# Nanobody substitutions against the Marthavirus ssDNA binding protein

The target is the ssDNA binding protein from Marthavirus.

Target sequence: MLTQAQAVEQAKAELGKDWDERRGTFDVAIELEDDQDFVVIAGAREWLVDQNLDYATYDDSFYWMDKRSGELREGSQMNEPDITKMSKTRRIDGKPTDFDESDDEE

Starting nanobody, numbered sequentially rather than by an antibody scheme: QVQLQESGGGLVQPGGSLRLSCAASGFIILMSLMNWVRQAPGEGREWVSSIVGIGDNTYYADSVKGRFTIARDNVKNTLYLLMDSLKSDDTAVYYCARSGTGGIENIESYDSWGQGTQVTVSS

All structures and effects on binding are computed judgments of a modelled interface, not measurements.

## CDR2 beside target Glu31

The first variant, Gly55Arg, replaces a CDR2 glycine that only grazes target Glu31. It is predicted to boost binding and becomes the parent sequence. Arg55 lies against Glu31 and forms a salt bridge with it, so the gain probably comes from giving that acid a positive partner.

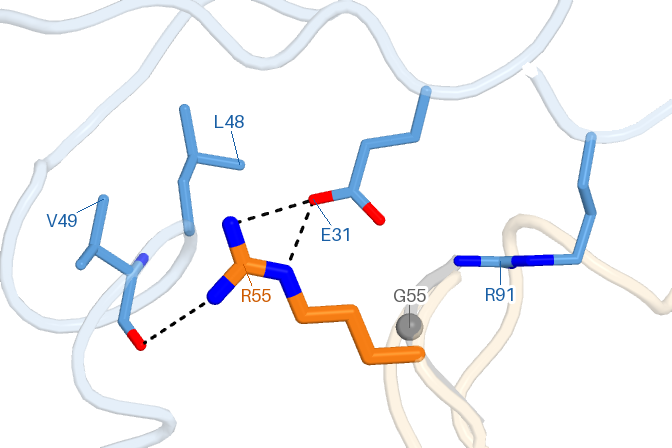
Gly55Arg, with the old residue in gray, the new one in orange and target Glu31, Leu48, Val49 and Arg91 in blue. Dashes in these pictures mark polar contacts in a single prediction; only those that persist from model to model count as bonds in the text.

Ile54Val shortens the neighboring side chain, which contacts target Glu31 and Ile41 while its backbone hydrogen-bonds to target Arg91. The variant comes out behind in the prediction. Valine keeps both packing contacts and binder Tyr59 gains one with target Gln51, but the Arg91 bond disappears, which may account for the loss.

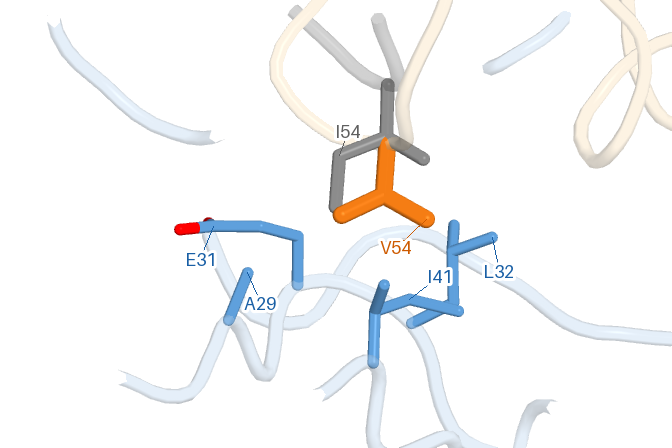
Ile54Val beside target Glu31, Leu32 and Ile41.

## CDR1 and CDR2 along target Ile83, Phe62 and Ile41

Phe27Asn + Ile28Leu + Ser32Ile alters CDR1. Ile28 nestles against target Phe62, Gln77, Ile83 and Met86 and makes a backbone hydrogen bond to Gln77. Binder Phe27 brushes Gln77 and Ile83, and binder Ser32 brushes Gln77. The combination is predicted to be strongly deleterious, and the nanobody can no longer be placed reliably. Disturbing the close fit of Ile28 is a plausible cause, but the substitutions cannot be separated.

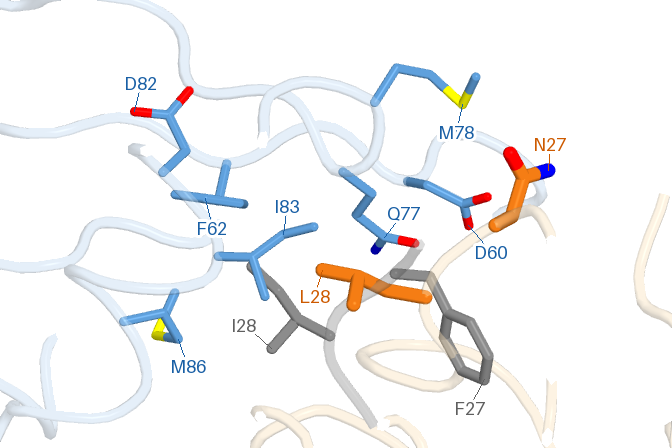
Phe27Asn + Ile28Leu near target Phe62, Gln77, Ile83 and Met86.

In CDR2, Ile54Tyr puts an aromatic ring where isoleucine meets target Glu31, Ile41 and Arg91. This is expected to reduce affinity. No dependable binding geometry emerges, perhaps because the ring is too large for the space.

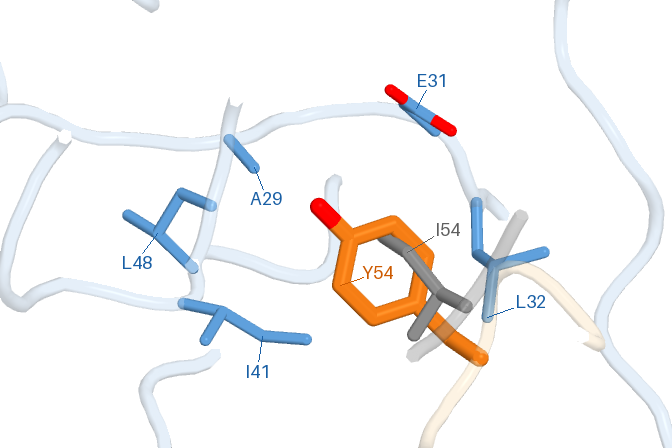
Ile54Tyr among target Glu31, Leu32, Ile41 and Leu48.

Gly26Val adds a branched side chain to a CDR1 position in faint contact with target Gln77, Met78 and Ile83. Predicted binding falls sharply, and the arrangement of the complex becomes uncertain. The loop may need a backbone shape that glycine adopts easily, or there may be no room for valine.

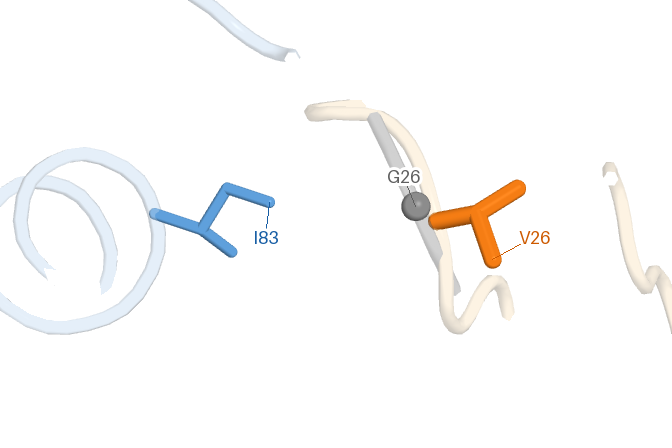
Gly26Val next to target Ile83.

Phe27Leu exchanges the CDR1 ring that skims target Gln77 and Ile83 for a smaller hydrophobic group. The substitution is predicted to be neutral, and the parent sequence keeps phenylalanine. Leucine makes the same glancing contacts, suggesting that the ring itself adds little.

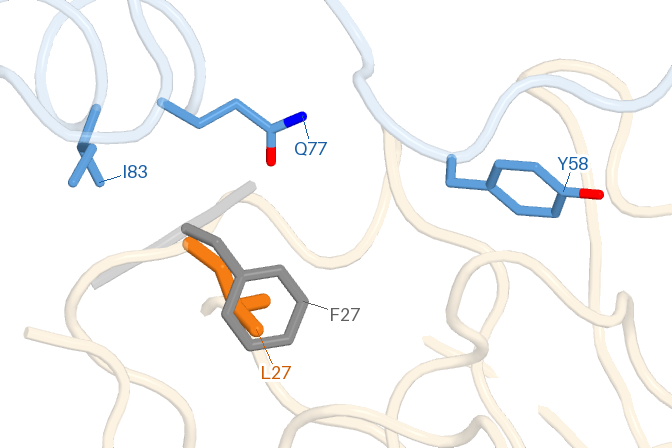
Phe27Leu near target Tyr58, Gln77 and Ile83.

Ile54Lys brings a positive charge to the CDR2 position that rests on target Glu31 and Ile41. It is expected to reduce affinity greatly, and the model settles on no trustworthy placement. Although Glu31 is acidic, the cost of holding a charge beside nonpolar Ile41 probably outweighs any attraction.

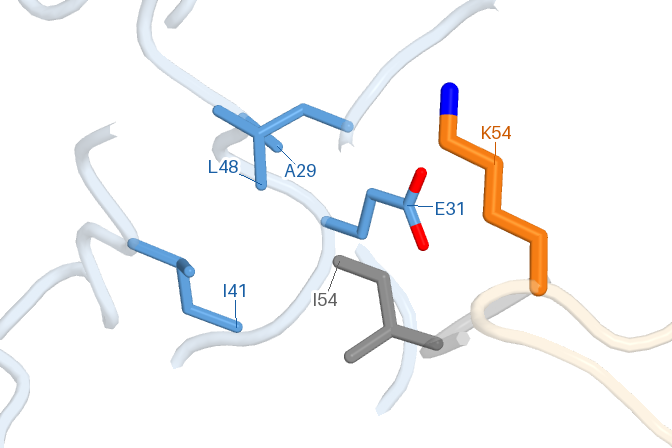
Ile54Lys among target Glu31, Ile41 and Leu48.

Leu30Phe enlarges the CDR1 residue that leans on target Leu32. The prediction puts it behind the parent sequence. Its contacts cannot be read with confidence, though a rigid ring may fit here less easily than an aliphatic chain.

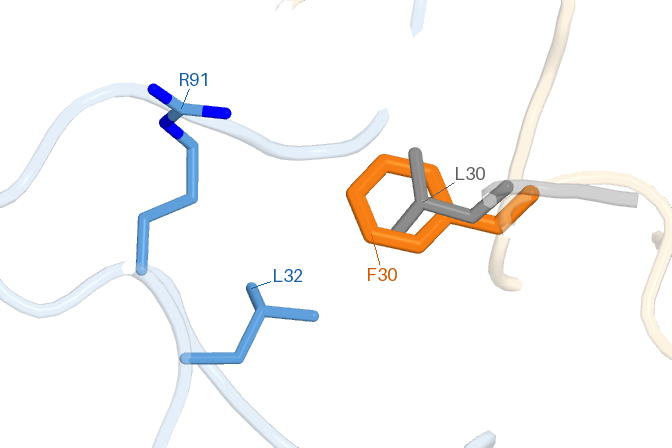
Leu30Phe near target Leu32 and Arg91.

## CDR3 near target Leu53 and Tyr58

Ile104Arg replaces a CDR3 side chain that sits against target Leu53. It is predicted to diminish binding and leaves the docking uncertain. A likely explanation is that charged arginine is a poorer partner for leucine than isoleucine is.

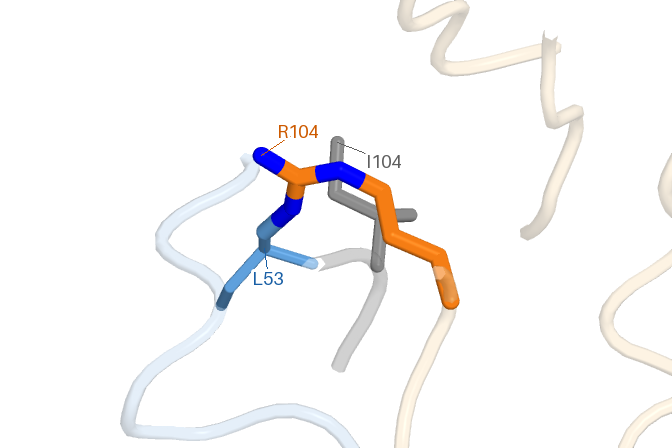
Ile104Arg beside target Leu53.

Gly100Lys places a long, basic side chain at a CDR3 position with no consistent target contact. The variant comes out ahead in the prediction and is carried forward. Lys100 now lies against target Asp59, and binder Val52 gains contact with target Tyr58. The opposite charges may help, although no salt bridge is seen.

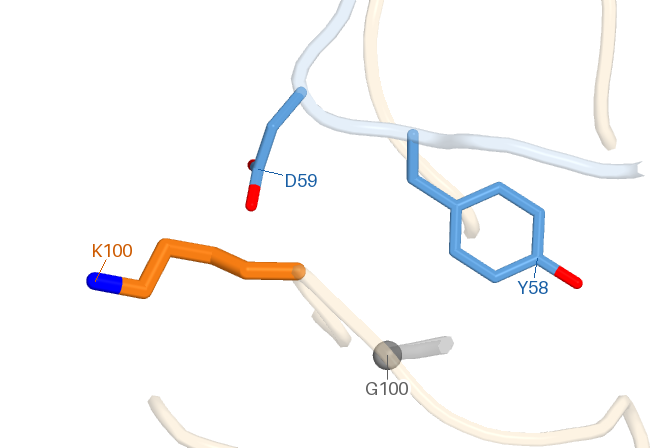
Gly100Lys beside target Tyr58 and Asp59.

## The loops around target Met86, Gln77 and Tyr58

Leu30Ile moves the branch point of a CDR1 side chain that, in the current parent sequence, only skirts target Leu32 and Met86. It is expected to enhance affinity and is kept. Ile30 settles onto Met86, while binder Arg55 gains a hydrogen bond to the backbone of target Leu48. Since the two isomers are equal in size, shape is the probable advantage.

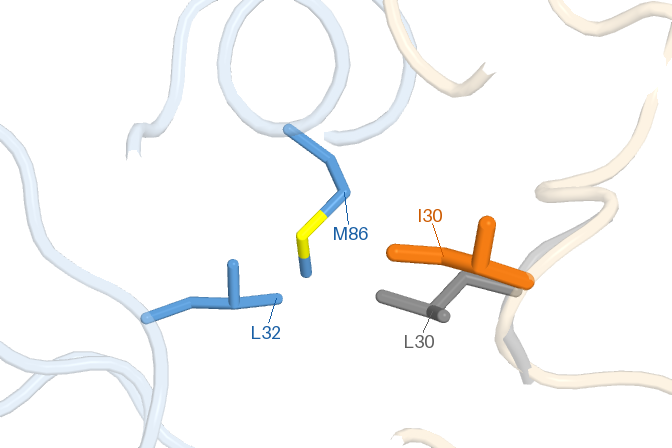
Leu30Ile with target Leu32 and Met86.

Ser99Pro changes a CDR3 residue in marginal contact with target Tyr58. This substitution is predicted to be deleterious. Proline actually packs more closely against Tyr58, so the contacts do not explain the result; its ring may restrict the loop unfavorably.

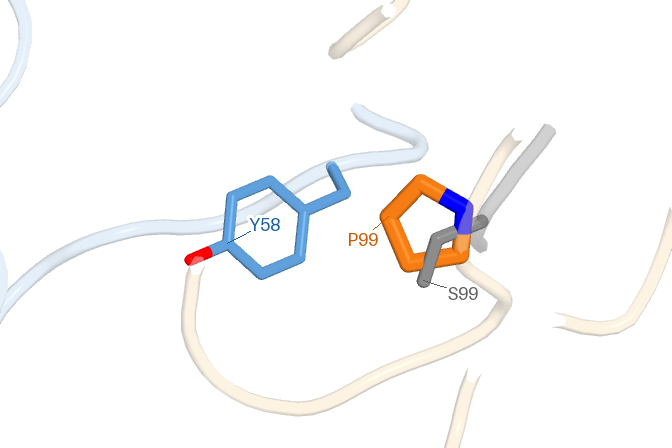
Ser99Pro next to target Tyr58.

Met31Thr shortens the CDR1 side chain that reaches target Ile41, Phe62, Gln77 and Met86. The variant falls far behind in the prediction. Threonine hydrogen-bonds to Gln77 through both backbone and side chain, and binder Ile30 picks up target Leu32, but the methionine's packing is gone. Polar bonds apparently cannot compensate for leaving this largely hydrophobic patch uncovered.

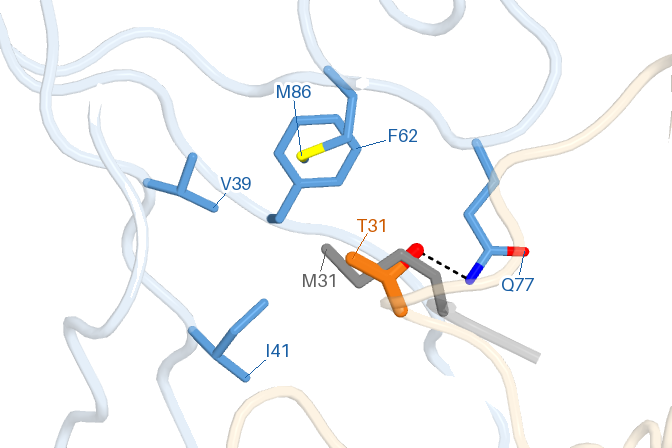
Met31Thr among target Ile41, Phe62, Gln77 and Met86.

Ser32Glu + Arg55Lys + Gly102Ile spans all three CDRs. Ser32 hydrogen-bonds to target Gln77, and Gly102 grazes target Tyr58. Arg55 pairs with target Glu31 and bonds to the backbone of target Leu48 and Val49. Together the substitutions are predicted to diminish binding severely.

Glu32 keeps the Gln77 bond but sits near the like charge of target Asp60. Lys55 retains the salt bridge without the backbone bonds, and framework Asp73 loses its hold on target Asp98 and Phe99. Any of these could outweigh the new contacts, which include binder Ile102 against target Ala56 and Tyr58.

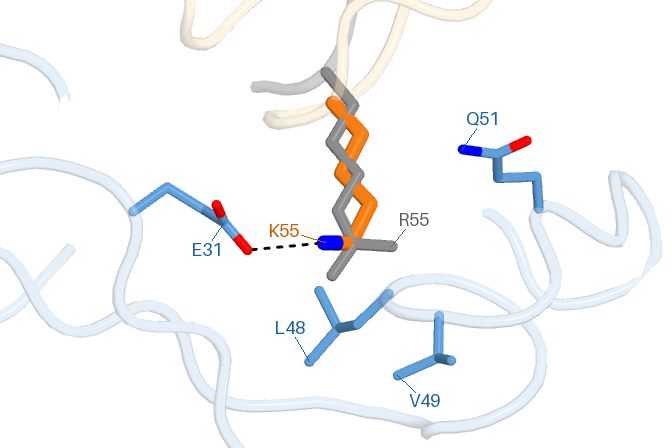
Arg55Lys near target Glu31, Leu48, Val49 and Gln51.

Met31Leu + Leu33Ile + Ser99Gly changes the methionine lying on target Ile41, Phe62, Gln77 and Met86, along with two binder residues at target Tyr58: Leu33 rests on it and Ser99 brushes it. The set is predicted to be beneficial, and all three substitutions enter the parent sequence.

Leu31 holds only Phe62 and Gln77, Ile33 has no stable contact, and Gly99 still brushes Tyr58. Binder Ile30 loses its packing with Met86, and binder Arg55 its bond to target Leu48. However, binder Lys100 gains a backbone-to-backbone hydrogen bond with Tyr58. Better seating of CDR3 may offset the losses, though no single substitution can take the credit.

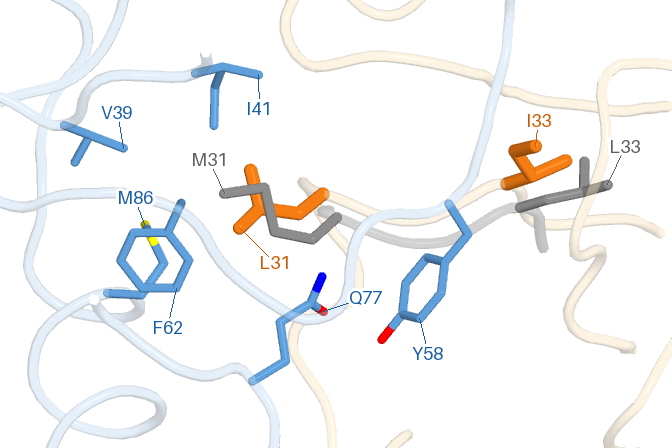
Met31Leu + Leu33Ile near target Ile41, Tyr58, Phe62, Gln77 and Met86.

## CDR2 at target Arg91 and Trp47

Ile54Val is now made in a background where Ile54 contacts target Glu31 and bonds through its backbone to target Arg91. Expected affinity is about unchanged, so isoleucine stays. Valine touches target Glu31 and Ile41 and this time preserves the Arg91 bond, while binder Arg55 regains its bond to target Leu48. The surviving Arg91 bond may explain why the earlier penalty does not recur.

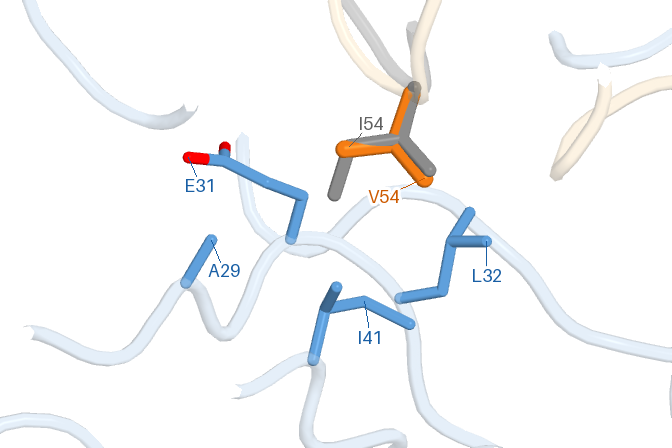
Ile54Val with target Ala29, Glu31, Leu32 and Ile41.

Val52Ile lengthens a CDR2 side chain resting on target Trp47. The predicted effect is neutral, and valine is retained. Isoleucine meets the same ring, and its extra carbon seems to find no new partner.

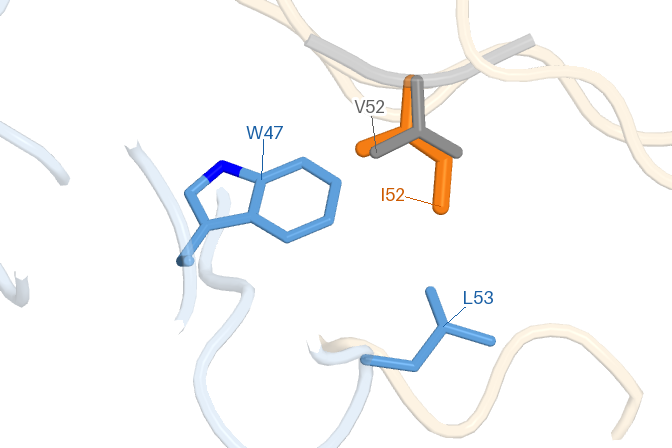
Val52Ile near target Trp47 and Leu53.

## The whole interface

The best design carries Leu30Ile + Met31Leu + Leu33Ile + Gly55Arg + Ser99Gly + Gly100Lys. It comes out far ahead of the starting nanobody in the prediction, with a confidently modelled interface.

Final sequence: QVQLQESGGGLVQPGGSLRLSCAASGFIIILSIMNWVRQAPGEGREWVSSIVGIRDNTYYADSVKGRFTIARDNVKNTLYLLMDSLKSDDTAVYYCARGKTGGIENIESYDSWGQGTQVTVSS

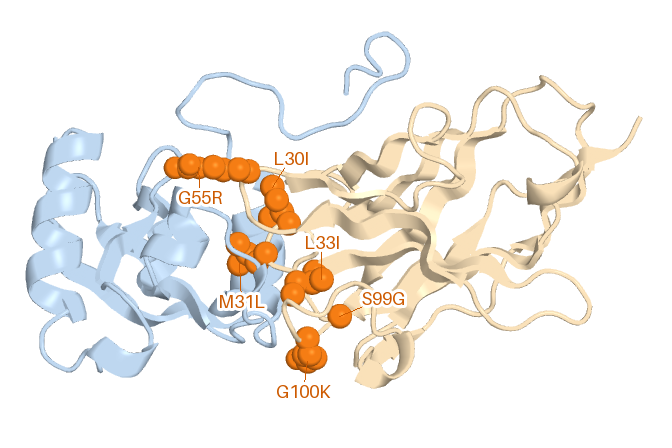
The final complex, with the target in pale blue, the nanobody in pale orange and side chains that differ from the start as orange spheres.

In CDR1, the predictions favor hydrophobic side chains at binder positions 28 and 31, covering target Phe62 and Gln77, with glycine at 26 and isoleucine at 30. In CDR2, they favor compact aliphatic residues at 52 and 54, an intact backbone bond to target Arg91, and arginine at 55 opposite target Glu31.

In CDR3, they favor lysine at 100, isoleucine at 104 against target Leu53, and backbone bonds from positions 100 and 102 to target Tyr58 and Ala56. The unvaried framework also carries part of the interface: binder Ala71, Asp73, Tyr80 and Leu82 gather around target Phe99, and binder Asn74 bonds to target Met86, Thr89 and Thr97.

The predictions argue against positive charge at binder positions 54 and 104, aromatic rings at 30 and 54, valine at 26, threonine at 31 and proline at 99. Added positive charge fares best where it approaches a target acid without displacing hydrophobic packing.